# Mutating a minibinder against a Methylophaga LprI family protein

The target was a lysozyme inhibitor LprI family protein from Methylophaga.

Target sequence: MRKTVLVMMGMGLISSIAHAESETHPCQSASDEKSMYDCLQQELKQAETKLSDVYDRLETRYKEDASELMDNPSQADYLAKAQDAWHQYRQTSCDFETYESRTGTGFGSIYTACLLEKTQQRTNYLQWFVDNP

Starting binder sequence: MARRRRITTTNPYVLALEAYRIRREFGHRLPPEERALLSERWRRFARLNDGDSPEEIAAAAEALLEILNRIIEEYGRR

The two are predicted to dock like this:
Amino acid sequence: MRKTVLVMMGMGLISSIAHAESETHPCQSASDEKSMYDCLQQELKQAETKLSDVYDRLETRYKEDASELMDNPSQADYLAKAQDAWHQYRQTSCDFETYESRTGTGFGSIYTACLLEKTQQRTNYLQWFVDNP
Amino acid sequence: MARRRRITTTNPYVLALEAYRIRREFGHRLPPEERALLSERWRRFARLNDGDSPEEIAAAAEALLEILNRIIEEYGRR
């Protein structure tokens, strides 16, 4: 009789429990500069991936529309220009916003937190258009 | 509404980040006098690094921590 040695321990690894951790302040448990910076960089990478996904969905939609409508410039063209301008805004605005701390302790983390916040704000802005076609 | 906890750390890196976030989160809600005081204490602290005197760093951090925790107590429940 074949015993199903299911990966019961492997199912525990799945831990499909969505961690309902409070995500209002990521990286709050970090206790030193390296761990704080690394945590914020990981959060930034995740936020940039989410933004890219949202942008790509909108770009695809608006390019399909442009093909049917024969518009020039199209809404996809304006989206691309807005995204380029936003990227420059994120960088230069964070240079400006974090200026007072640029010589100080924790600047790398502060700058990364600035980029993260603006990336999340941009994602939320674009997400509205995804949700309201 | 999420409640913000008091800042208990003496770690300058953590304090700098928390102060940056609190200033952005609550700055627009503060009366002008309180906003100016927060900005003054932030500027004093934010430019300091390991090359500055430990006594100056500690004094700036203590002054900043005091106003941040007052702000959290007054506004962190809204």

All structures and binding changes here were computed predictions, not measurements.

## 1. Y20L

Binder Y20, in helix 1, hydrogen-bonded to target E97 and lay against E97, T98 and I110. The Y20L substitution was predicted to be roughly neutral for affinity, so the starting design remained the current lead. The binder shifted, with its L20 meeting target C114 and its Y13 trading target T105 and G106 for D32 and M36. This new packing may have offset the lost contacts.

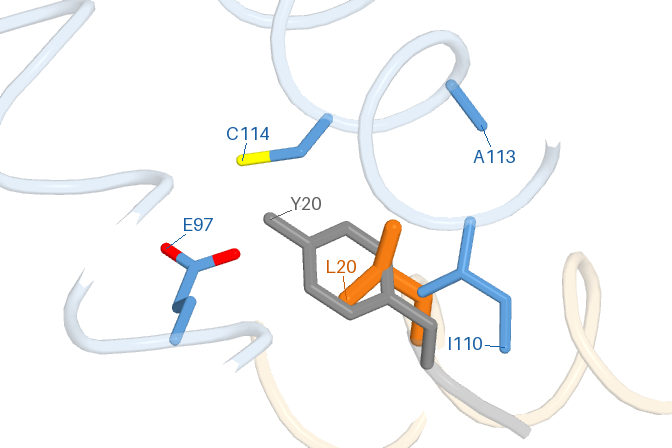
Y20L near target E97, I110 and C114, with the old binder overlaid on the new pose (old side chain gray, new orange, target residues blue). In every panel, a dashed line is a polar contact in that particular model; the description keeps to bonds found in a majority of the models.

## 2. V14I and R21L

In binder helix 1, V14 rested on target M36, while R21 only grazed target P26, L40 and A113. Once V14I and R21L were introduced, the predicted interaction strengthened greatly, and this mutant became the current lead. I14 lightly touched target A30, S31, D32 and M36, and L21 settled against target H25. Extra hydrophobic surface may have helped, but neither mutation was tested alone.

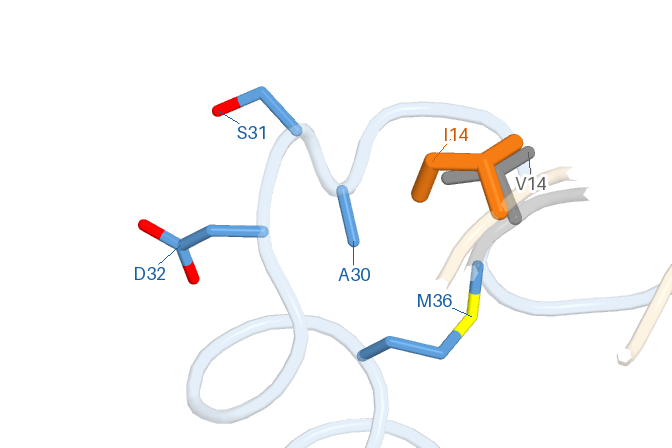
V14I beside target A30, S31, D32 and M36.

## 3. R47P

Binder loop residue R47 hydrogen-bonded through its backbone to target T103. Modeling suggested that, upon R47P, the binder gained affinity, and the mutation was kept. Proline preserved that bond, although binder L48 lost a backbone hydrogen bond to target T105. The contacts did not explain the gain; proline may have stiffened the loop in a suitable shape.

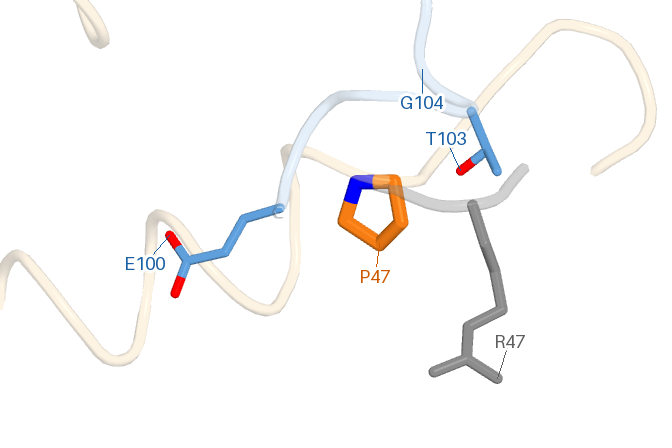
R47P with target E100, T103 and G104.

## 4. R78Q

The binder's C-terminal R78 only brushed target E23. Were the binder to take on R78Q, the expected result would be essentially no change in binding, and the mutation was not kept. Glutamine brushed E23 too, suggesting that this position mattered little. Small additions elsewhere, including contacts from binder R4 to target E23, brought no clear benefit.

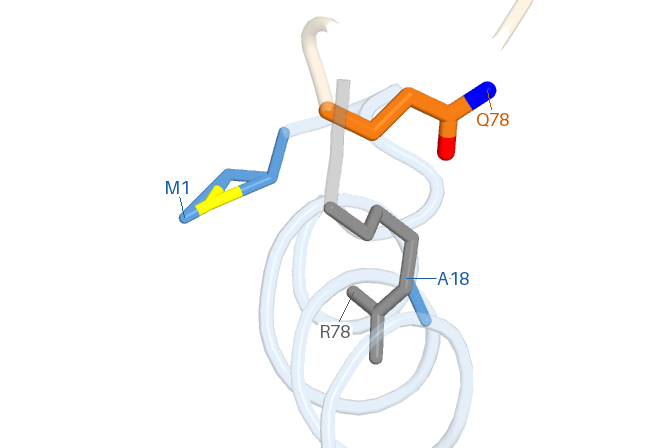
R78Q with target M1 and A18.

## 5. Y13F

Binder Y13, in helix 1, hydrogen-bonded to target E33 and leaned on E33 and T105. The Y13F substitution sharply reduced predicted affinity and was discarded. The mutant could not be placed reliably on the target. Phenylalanine lacks only the hydroxyl, so that group probably helped anchor the current lead.

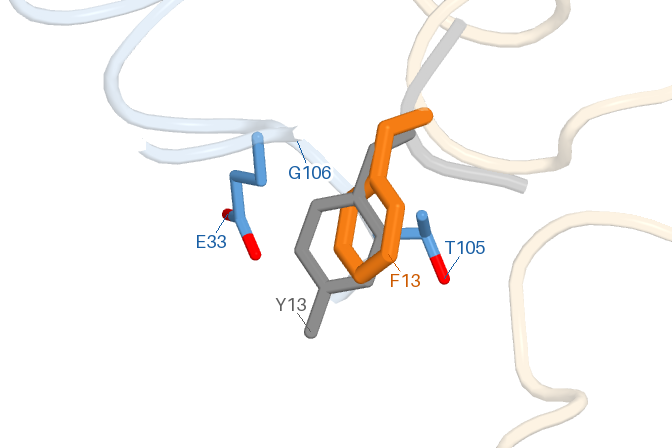
Y13F near target E33, T105 and G106.

## 6. A16Y

Binder A16, in helix 1, made glancing contact with target T105 and I110. Once A16Y was introduced, the modelled interaction weakened greatly, so alanine stayed. No trustworthy bound arrangement emerged. A large aromatic ring plausibly needed more room than this part of the interface offered.

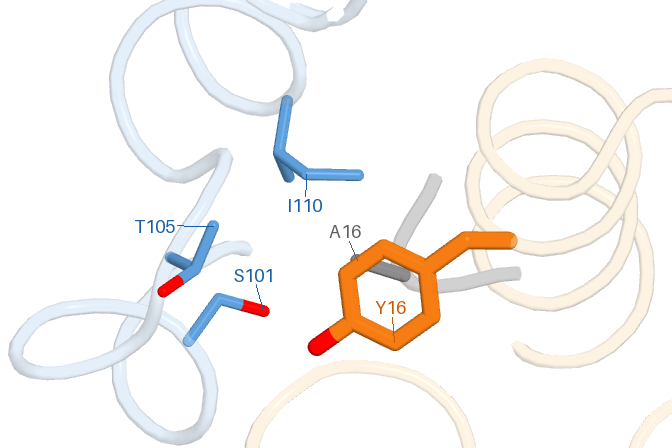
A16Y beside target S101, T105 and I110.

## 7. A16P

The same binder alanine, just within reach of target T105 and I110, was changed to proline. Modeling suggested that the binder lost affinity upon A16P, which was dropped. Proline kept those light contacts, but binder Y13 lost its hydrogen bond to target E33 as other contacts rearranged. Lacking a backbone amide hydrogen, proline may have distorted the helix.

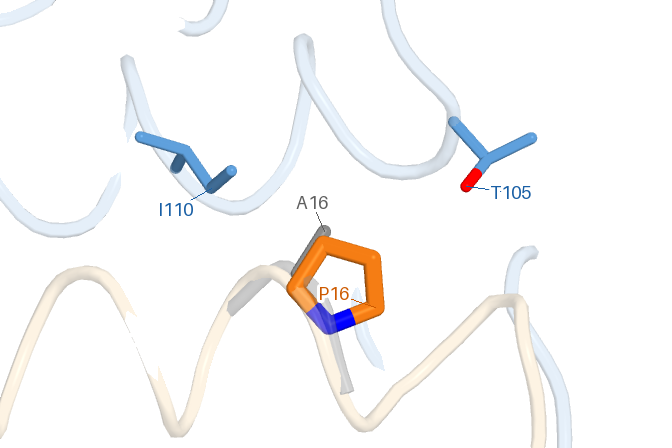
A16P with target T105 and I110.

## 8. R43F

Binder R43, in helix 2, formed a salt bridge with target E100. Were the binder to adopt R43F, the predicted result would be a large loss of binding, so arginine was retained. The mutant's position was too uncertain to read contacts from. Removing a positive charge beside the glutamate was a likely cause.

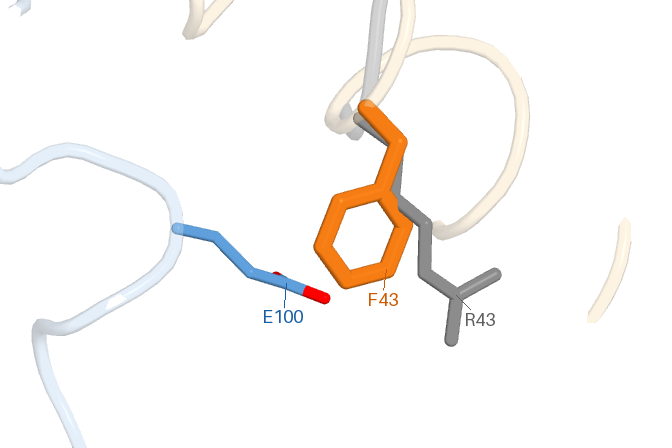
R43F near target E100, with the mutant overlaid on the earlier design's pose.

## 9. R23Y

Binder R23 also formed a salt bridge with target E100, reaching from helix 1. The R23Y substitution reduced computed affinity and was set aside. Tyrosine found no lasting contact with the target, presumably because a neutral ring could not replace arginine's charge pairing.

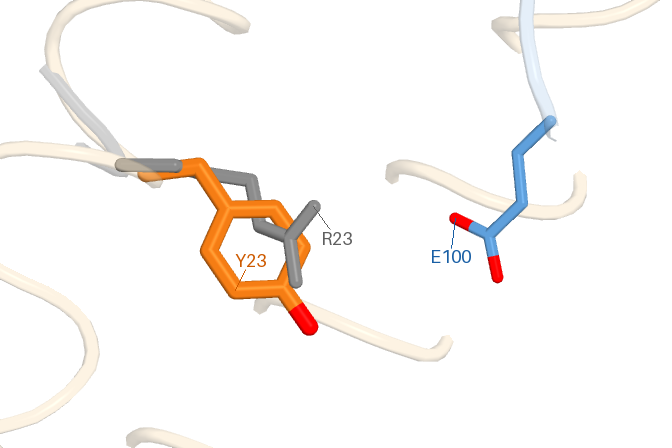
R23Y beside target E100.

## 10. E25D

Binder E25, in helix 1, had no consistent partner on the target. Once E25D was introduced, the predicted interaction weakened markedly, and the current lead stood. Aspartate skimmed target E23, while the binder moved and lost its Y13 hydrogen bond to target E33, along with some packing against target E97 and T98. Aspartate favors helices less than glutamate, so the damage may have been indirect.

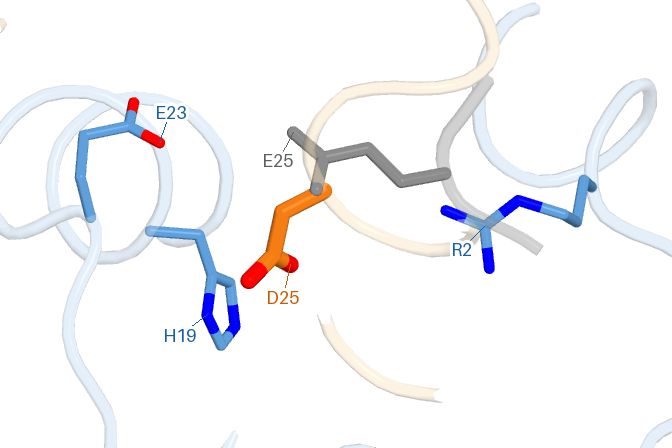
E25D with target R2, H19 and E23.

## 11. A2K and Y20N

Binder A2, in the N-terminal loop, rested on target E23, while binder Y20 hydrogen-bonded to target E97 and covered E97, T98 and I110. Modeling suggested that, upon A2K and Y20N, the binder lost much of its affinity, and neither was kept. K2 only grazed target E21 and E23, and N20 retained just the I110 contact. Since leucine had been tolerated at position 20, lost hydrophobic bulk was a plausible cause, but the two mutations' effects could not be separated.

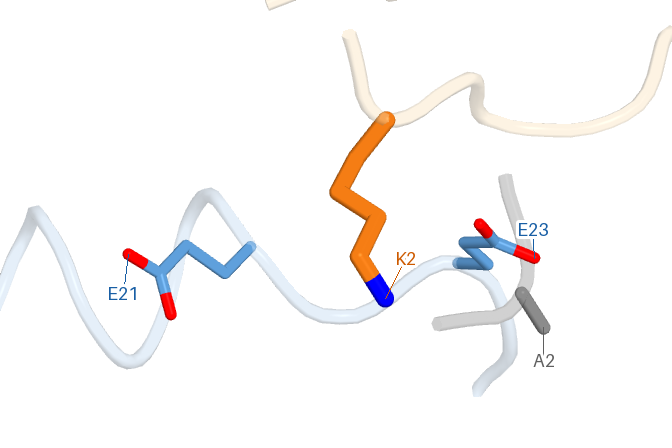
A2K near target E21 and E23, with the old binder overlaid on the new pose.

## 12. R23H

This mutant replaced binder R23, the helix 1 salt-bridge partner of target E100, with histidine. Were the binder to take on R23H, a loss of binding would be expected, so R23 stayed. The binder moved, and histidine made no persistent target contact. As with tyrosine, a mostly uncharged ring seemed a poor substitute for a long, positive side chain.

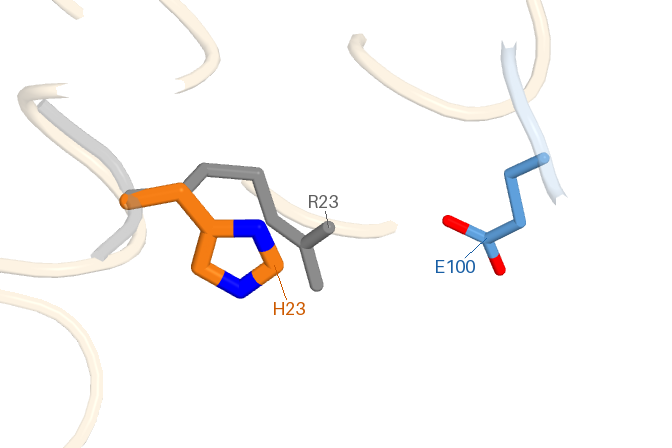
R23H beside target E100.

## 13. N11L

In the current lead, N11 sat in the loop before helix 1, in faint contact with target S31. The N11L substitution enhanced predicted affinity and was carried forward. Leucine had no stable target partner, but the binder resettled. Its Y13 gained packing against target D32 and M36, and its Y20 reached target C114, while its L17 left target L40.

Y13 also gave up its T105 contact and its hydrogen bond to E33, so that bond was apparently dispensable in this arrangement. The benefit may have come from the overall repacking.

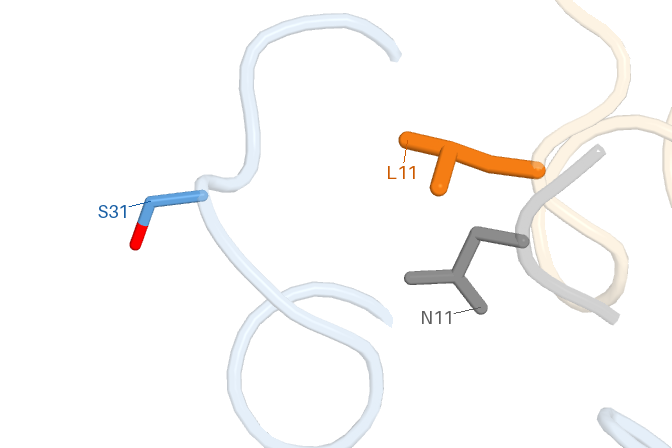
N11L with target S31.

## 14. R5P and R78Q

Binder loop residue R5 lay against target S22 and hydrogen-bonded to it, while the binder's terminal R78 had no regular target contact. Once R5P and R78Q were introduced, the modelled interaction persisted almost unaltered, and neither was adopted. P5 rested on target T24, perhaps compensating for the loss of S22, and Q78 remained unengaged.

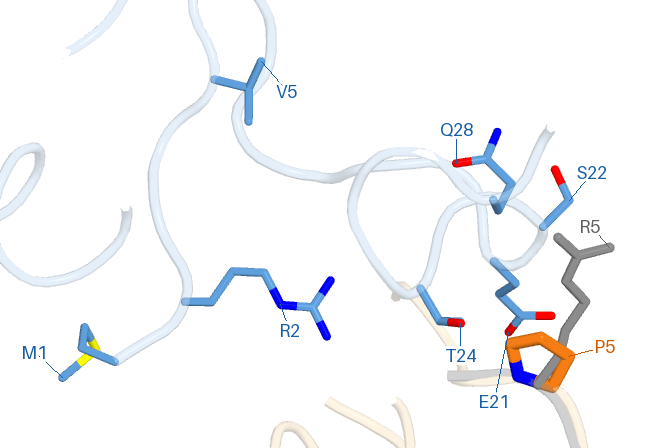
R5P near target E21, S22, T24 and Q28.

## 15. L17V

Binder L17, in helix 1, nestled among target H25, M36 and I110. Modeling suggested that, upon L17V, the binder lost affinity, so leucine stayed. Valine kept M36 and reached target S109 but lost H25 and I110. The binder shifted, giving its Y13 new hydrogen bonds to the target backbone. These apparently could not make up for the shorter side chain's poorer fit.

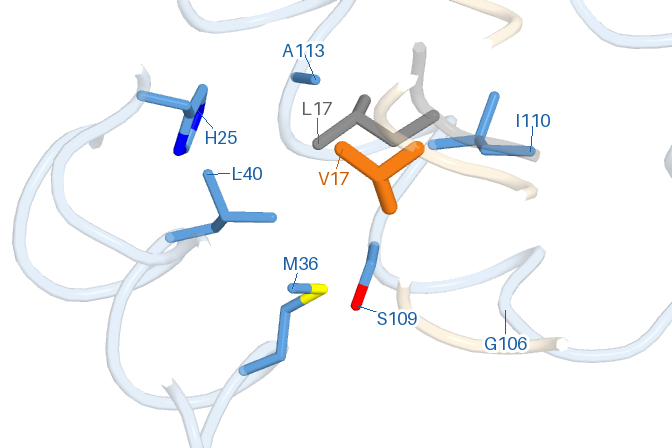
L17V among target H25, M36, S109 and I110.

## 16. A16Y and L17V

In binder helix 1, A16 lightly touched target T105 and I110, and L17 sat against target H25, M36 and I110. Were the binder to take on both A16Y and L17V, the predicted result would be a severe loss of binding, and the pair was rejected. In a shifted pose, Y16 met target G104 and G106, and V17 met target H25, M36 and S109. Each mutation had been unfavorable alone, and shrinking residue 17 did not appear to make useful room for tyrosine.

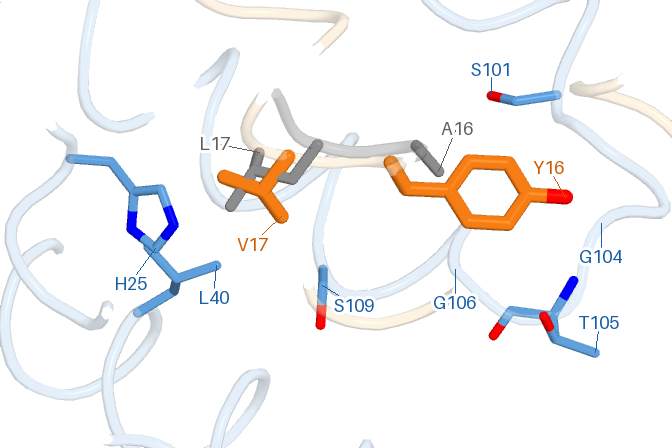
A16Y and L17V near target H25, G104, G106 and S109.

## What the predictions favor

The best design was mutant 13, which carried N11L, V14I, R21L and R47P and was predicted to bind far better than the start, with a confidently modelled interface.

Final binder sequence: MARRRRITTTLPYILALEAYLIRREFGHRLPPEERALLSERWRRFAPLNDGDSPEEIAAAAEALLEILNRIIEEYGRR

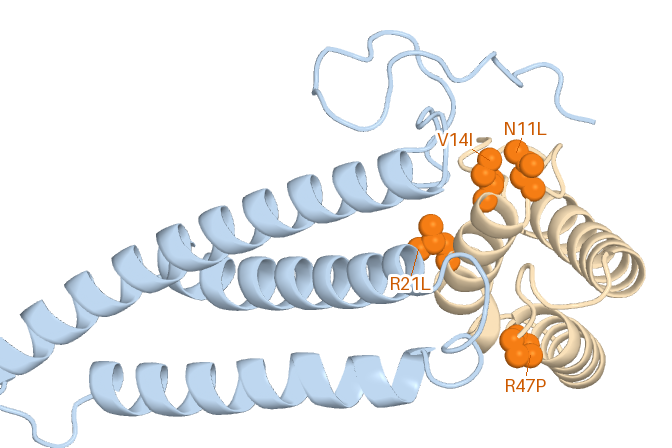
The whole final complex, with the target pale blue, the binder pale orange and the side chains changed from the start as orange spheres.

The predictions favored a well-packed helix 1, with binder Y13 against target D32, E33 and M36, and binder L17 against target H25, M36 and I110. Position 13 preferred tyrosine to phenylalanine, though this was tested only before N11L. Position 17 preferred leucine to valine, and position 20 accepted tyrosine or leucine. Hydrophobic residues also helped at binder position 11 and, as a pair, at 14 and 21.

Target E100 favored arginine at binder positions 23 and 43, and also hydrogen-bonded to binder W42, which was never varied. The binder loop from P47 to N49 held target T103 to T105 largely through hydrogen bonds involving the backbone, with proline preferred at 47.

The predictions argued against bulk or proline at binder position 16, aspartate at 25, aromatic replacements for either arginine near target E100 and, less certainly, a small polar residue at 20.